Fitting a nanobody to a charged helical surface

How does a nanobody grip a surface rich in arginine, glutamate and lysine? Water already suits these side chains, so a binder has to repay whatever hydration it strips from them. That was the problem posed by a largely helical site on a bacterial Tox-SHH domain-containing protein.

The target sequence was: MRKGEINYVHFNKTHKDSLPKPKGDGPNGGRLQSHHGLQQEWVKNNFSQYGYDSKLAPTITVETGKGLPHTIITNAQTARRNERVASGVGKWSTTLQEEMQFMVGDLTKAGFSRDTTSQVLEQQYKMLDKLGVKYERIDY

The starting nanobody was: QVQLQESGGGLVQAGGSLRLSCAASGNISNILSRGWYRQAPGKEREFVAGIFSKRINYADSVKGRFTISRDNAKNTVYLQMNSLKPEDTAVYYCAAFDPIDAKRYWGQGTQVTVSS

The predicted pose of the binder on its target:
């Protein structure tokens, strides 16, 4: 955990080398899991031409469980996807800029600091740069 | 919590027009989508029109006849219904989706009746 944060977070350069190993119990009674900043299925559906590999993408290790940060983020992602399906606008039809804004909102709701949220965004910017994807930085 | 209030329903002859309004209040800063559904007697509630973020979608049965729009200053969404048909008769509900709550909120509905 970073100094002054109450939520567990560890920044991984890649998913395949995520830490800790083996993953175990979190400090709040949940389990530690690796989370991609940009949702994997969204990236697969929107970046197929860029050679995306989820195993090489950056992740954060965060805690999953009832009321815990990863579960809060995952529930929000699922609810937005389900609303897109119900409204007929396409399951993965969001833009990159929308997805980065949702990421900020999800992390905020999950209780992460502004500093942590900024670092998650920087992980995504670095990945996007490597893939050659154009984006605008998020102002929040 | 989000509160939604529909208005503008009524009785209209086939071929006529109505404009529905849906004013939103409460914790609305996070609302991601706004839309209209309708429920005819004995049928399931069905999607009519919606704005998800900046995208608009319509049910096939209303395309070209209905237009959804929004006034962000008034926190109000409109459904302009033109060329109304008897099969458009239903209670129309507005809806708003808050991704933070993971919840779709509903108004109480407004009756639209289209006579032959």
């Amino acid at each position: 955990m970073r100094k002054g944060e109450i939520n567990y977070v560890h920044f991984n350069k890649t998913h395949k080398d995520s830490l800790p190993k083996p993953k175990g119990d979190g400090p709040n009674g949940g389990r530690l899991q690796s989370h991609h900043g940009l949702q994997q299925e969204w990236v697969k559906n929107n970046f197929s031409q860029y050679g995306y590999d989820s195993k090489l993408a950056p992740t954060i290790t965060v805690e999953t469980g009832k009321g815990l940060p990863h579960t809060i983020i995952t529930n929000a992602q699922t609810a937005r996807r389900n609303e897109r399906v119900a409204s007929g606008v396409g399951k993965w039809s969001t833009t990159l800029q929308e997805e980065m804004q949702f990421m900020v909102g999800d992390l905020t709701k999950a209780g992460f600091s502004r500093d942590t949220t900024s670092q998650v965004l920087e992980q995504q910017y670095k990945m996007l740069d490597k893939l050659g994807v154009k984006y605008e930085r998020i102002d929040y | 919590q989000v509160q939604l209030q529909e208005s503008g329903g009524g009785l209209v002859q086939a071929g006529g027009s109505l404009r529905l309004s849906c004013a939103a209040s409460g914790n609305i800063s996070n609302i991601l989508s706004r839309g209209w559904y309708r429920q005819a007697p004995g049928k399931e509630r069905e999607f009519v029109a919606g704005i998800f973020s900046k995208r608009i979608n319509y049910a096939d049965s209303v395309k070209g006849r209905f237009t959804i729009s929004r006034d962000n200053a008034k926190n109000t969404v409109y459904l302009q219904m033109n060329s109304l048909k008897p099969e458009d008769t239903a209670v129309y509900y507005c809806a708003a989706f808050d991704p933070i709550d993971a919840k779709r909120y509903w108004g109480q509905g407004t009756q639209v009746t289209v006579s032959s």

Every structure and binding effect described here was predicted by computation, and none was measured at the bench. Residues were numbered sequentially along each chain, without an antibody scheme. Each variant made one substitution in the template, meaning the best design up to that point, and was compared with it.

The first variant was F97->S, in the binder's CDR3, where the phenylalanine lay against target A79, R80 and E83. By the model, it was less likely to bind. No reliable complex emerged, perhaps because serine left most of that helical patch uncovered.

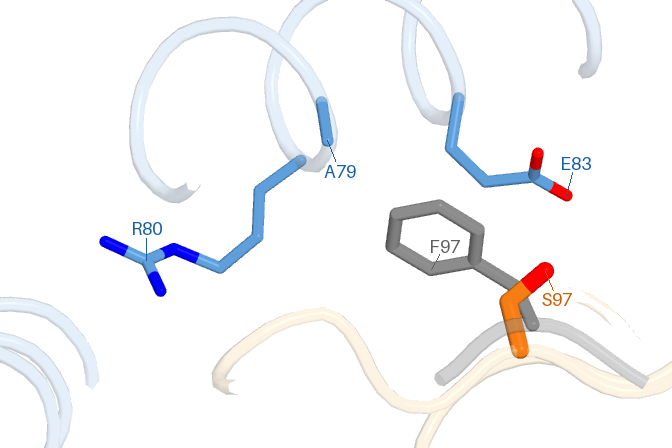
F97->S beside target A79, R80 and E83, with the old side chain gray, the new one orange and target residues blue. These views use one predicted model apiece and draw its polar contacts as dashes; the description keeps to bonds found in a majority of the models.

In CDR2, F52->L replaced a ring that rested on target E83, R84 and V89. The predicted chance of binding fell. The binder's placement was uncertain, but hydrophobic character alone was apparently not enough here.

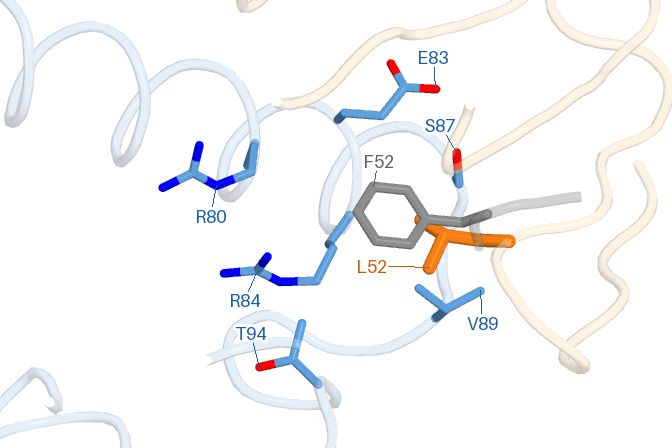
F52->L among target E83, R84 and V89.

F97->V put a branched hydrocarbon in place of the ring covering target A79, R80 and E83. The model judged binding less likely and gave no dependable arrangement. Valine probably lacked the reach and broad face of phenylalanine.

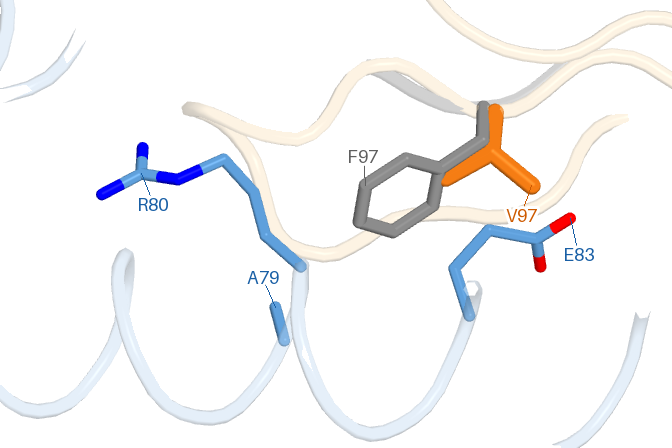
F97->V facing target A79, R80 and E83.

F97->R offered the same three target residues a long, positive side chain. This variant was computed to be less likely to bind, and its docking was unresolved. Arginine could in principle pair with target E83, but the neighboring R80 may have repelled it.

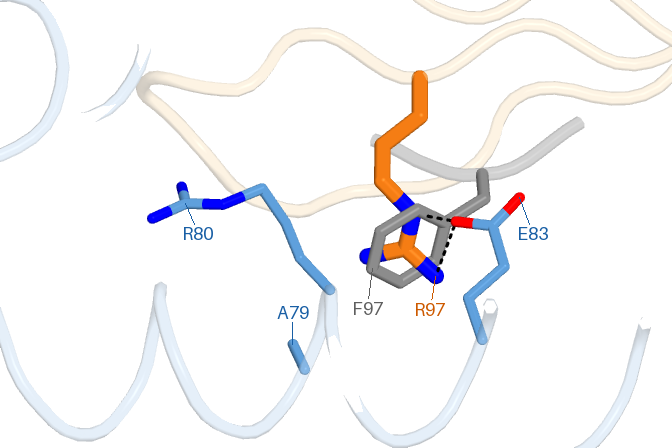
F97->R alongside target A79, R80 and E83.

R55->P changed a CDR2 arginine that hydrogen-bonded to the backbone of target S93 and formed a salt bridge with E98. Binding became less likely in the model, with no trustworthy structure to inspect. Proline could supply neither interaction and might also have distorted the loop.

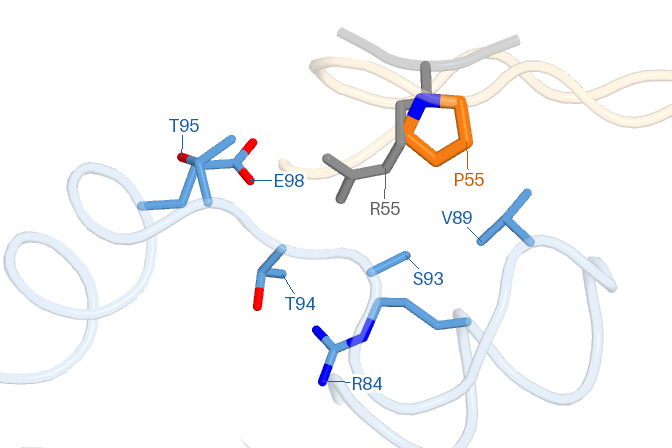
R55->P near target S93, T94 and E98.

I100->D placed an acid in CDR3, where isoleucine had leaned on target K109. The model found this variant more likely to bind, and it became the template. D100 hydrogen-bonded to K109 through its own backbone. No salt bridge appeared, although a negative charge near lysine plausibly helped.

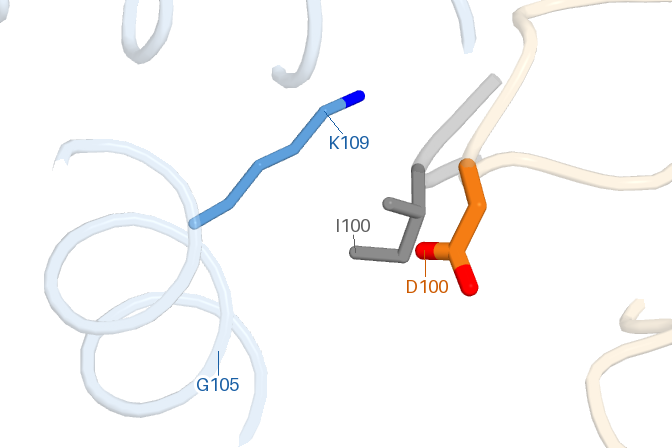
I100->D with target G105 and K109.

In CDR1, S33->T added a methyl group to a serine that touched target E83 and hydrogen-bonded to it. Binding was predicted to be far less likely. The complex could not be placed with confidence, but since the hydroxyl remained, crowding was a reasonable suspect.

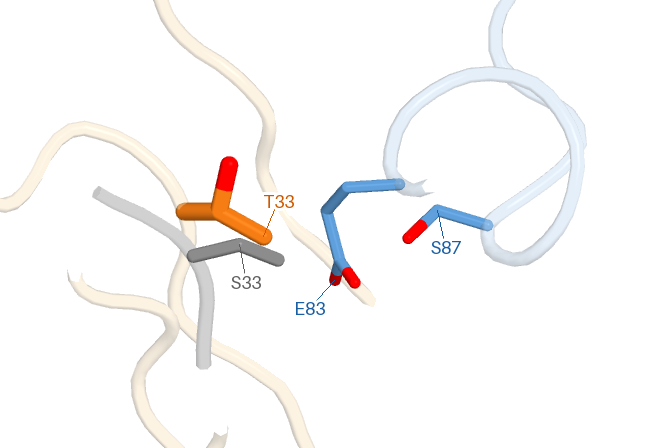
S33->T next to target E83 and S87.

R104->V exchanged the CDR3 arginine that formed a salt bridge with target E83. The result was much less likely to bind, by the model, and had no well-defined orientation. Valine presumably left the glutamate without its charge partner on the binder.

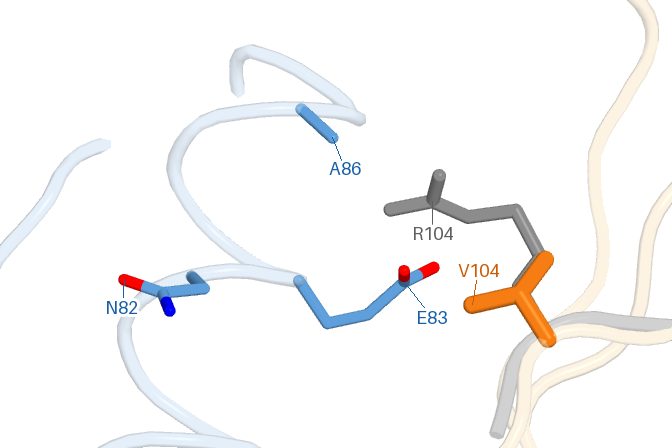
R104->V laid onto the earlier design's pose, with target N82, E83 and A86.

L32->M altered a CDR1 leucine nestled against target R80 and F102. The model rated binding less likely. Without a credible complex the cause stayed unclear, though flexible methionine may have fitted less snugly than branched leucine.

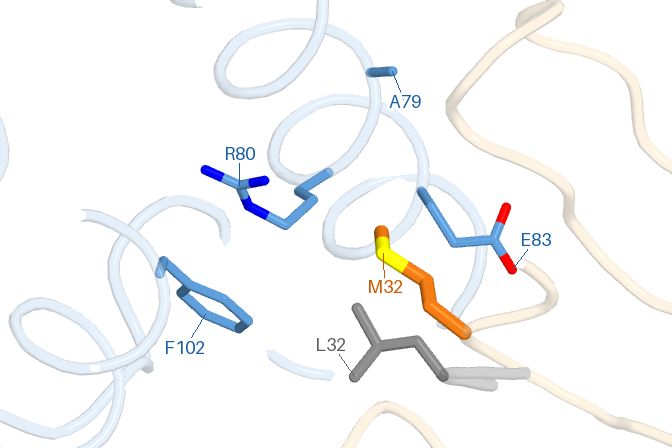
L32->M beside target R80 and F102.

F52->Y added a hydroxyl to the ring lying on target E83, R84 and V89. The predicted likelihood of binding rose, and Y52 joined D100 in the template. Tyrosine kept that packing and added a hydrogen bond to R84, probably the source of the benefit. Nearby, binder R55 regained a hydrogen bond to the backbone of target S93, seen also in the starting design.

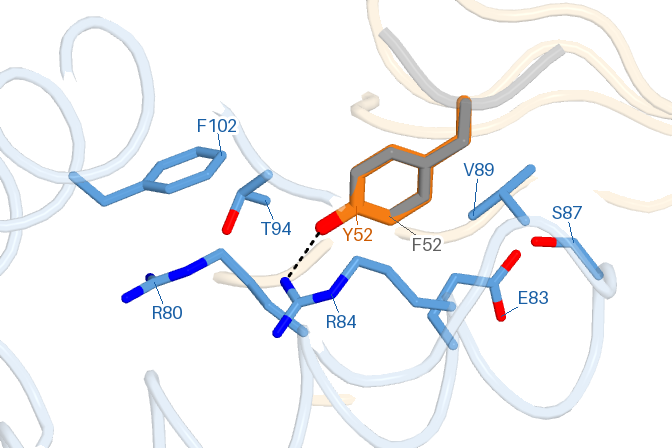
F52->Y among target E83, R84 and V89.

Y52->Q swapped that tyrosine, with its packing and its bond to target R84, for an amide. By the model, this variant was far less likely to bind. Glutamine only grazed target E83, R84 and S87. Binder R55 picked up contact with target V89, while binder F97 lost its packing on target R80, suggesting that the ring at 52 also supported its neighbors.

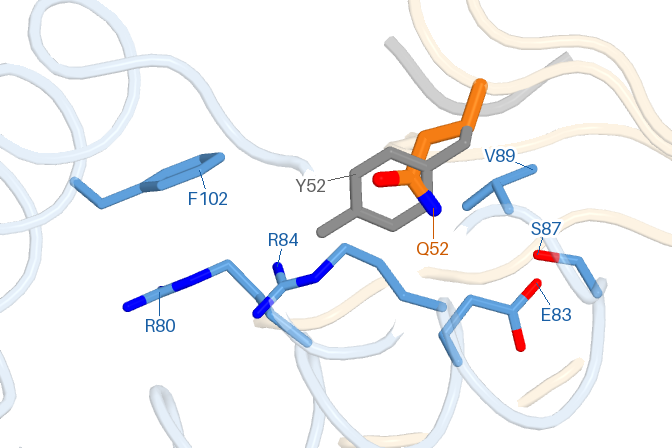
Y52->Q with target E83, R84 and S87.

S33->F put a large ring where serine had hydrogen-bonded to target E83. The computed chance of binding dropped sharply. Phenylalanine lay against target E83 and S87, but the hydrogen bond was gone. Together with the threonine result, this suggested a need for both small size and a hydroxyl.

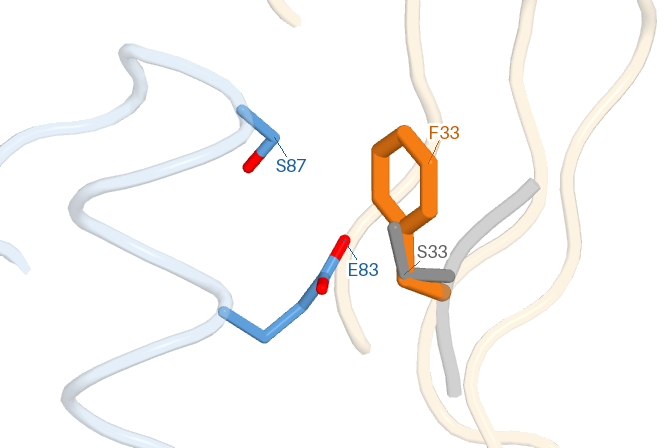
S33->F facing target E83 and S87.

N57->Q lengthened a CDR2 amide that, in this template, bonded to the backbone of target S87 and G88 and touched V89. The model made it less likely to bind. Glutamine kept the G88 bond and contacted G88 and V89, but lost the bond to S87. The extra methylene probably moved the amide out of register.

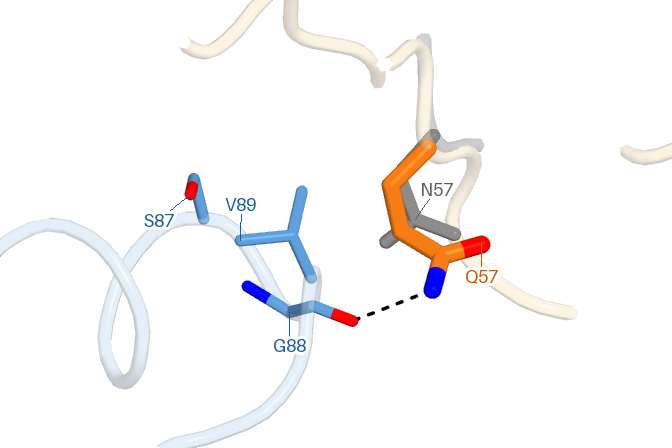
N57->Q alongside target S87, G88 and V89.

Y52->K introduced a positive chain in place of the ring that covered target E83, R84 and V89 and bonded to R84. Binding came out far less likely in the prediction, which settled on no convincing geometry. Losing the ring was the likely cost, possibly compounded by repulsion from R84.

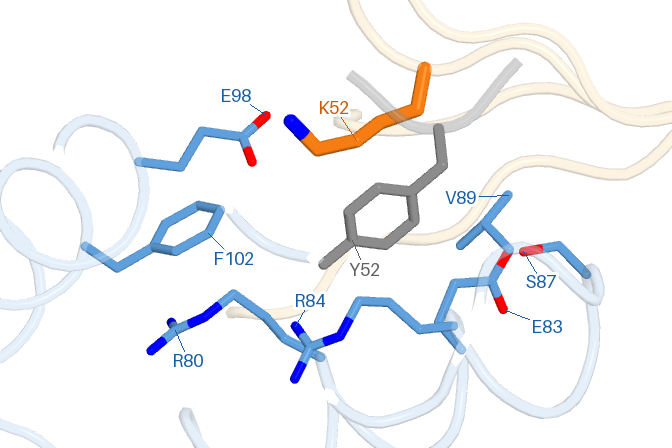
Y52->K laid onto the earlier design's pose, with target E83, R84 and V89.

Back in CDR3, P99->D replaced a proline resting on target R80. This variant was more likely to bind, by the model, so D99 entered the template. Aspartate preserved the packing, formed a salt bridge with R80, and used its backbone to hydrogen-bond to target K109. Charge pairing probably contributed, as might the release of proline's backbone constraint.

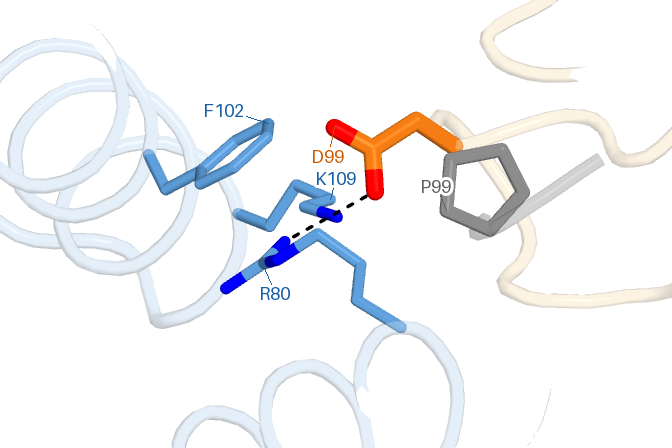
P99->D near target R80, F102 and K109.

S53->R changed a CDR2 serine that hydrogen-bonded to target E98. The modelled likelihood of binding was about the same, and the template kept serine. Arginine lay against E98 and formed a salt bridge with it, a gain perhaps offset by the cost of ordering and dehydrating a long side chain.

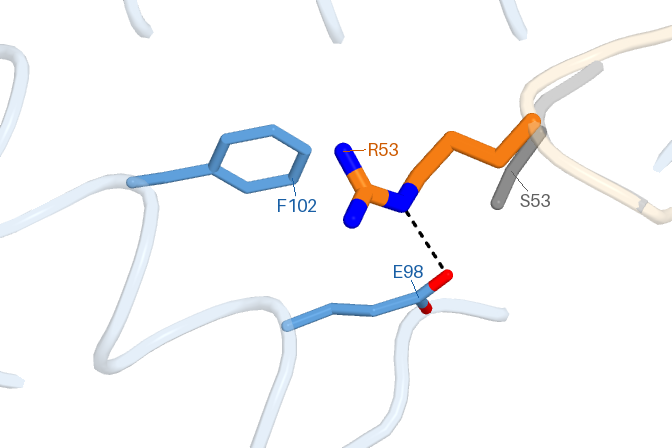
S53->R with target E98 and F102.

R55->K exchanged one base for another, where arginine bonded to both the backbone and side chain of target S93 and paired with E98. The model found it about equally likely to bind, and arginine stayed. Lysine kept the backbone bond and touched target V89 and S93 without the salt bridge, so that ion pair seemed replaceable.

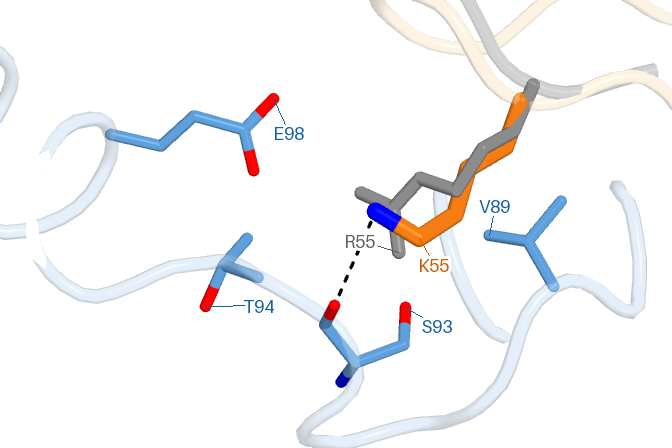
R55->K beside target V89, S93 and E98.

The best design overall carried F52->Y/P99->D/I100->D. By the model, it was far more likely to bind than the starting nanobody, and its interface was predicted with confidence.

Its sequence was: QVQLQESGGGLVQAGGSLRLSCAASGNISNILSRGWYRQAPGKEREFVAGIYSKRINYADSVKGRFTISRDNAKNTVYLQMNSLKPEDTAVYYCAAFDDDDAKRYWGQGTQVTVSS

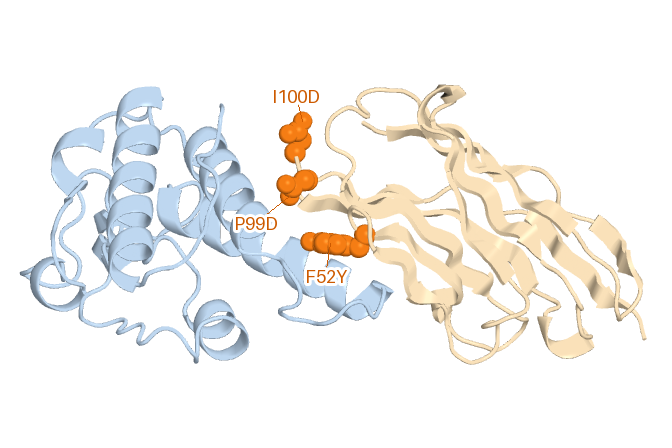
The final complex, with the target pale blue, the binder pale orange and the side chains changed by F52->Y/P99->D/I100->D as orange spheres.

What, then, did this target want? The predictions favored aromatic rings on the helix bearing target R80, E83 and R84: phenylalanine at binder position 97 and tyrosine at 52, with leucine at 32 alongside. Target E83 was best served by a small serine at binder 33 and an arginine at 104. Aspartates at binder 99 and 100 suited the positive patch of target R80 and K109, while asparagine at binder 57 matched the backbone of the target loop.

There was some freedom near target E98, where the binder tolerated serine or arginine at 53 and either arginine or lysine at 55. The predictions argued against removing either ring, enlarging 33 or 57, and placing methionine at 32, proline at 55 or valine at 104. They favored keeping the existing packing and adding polar partners for the target's positive charges.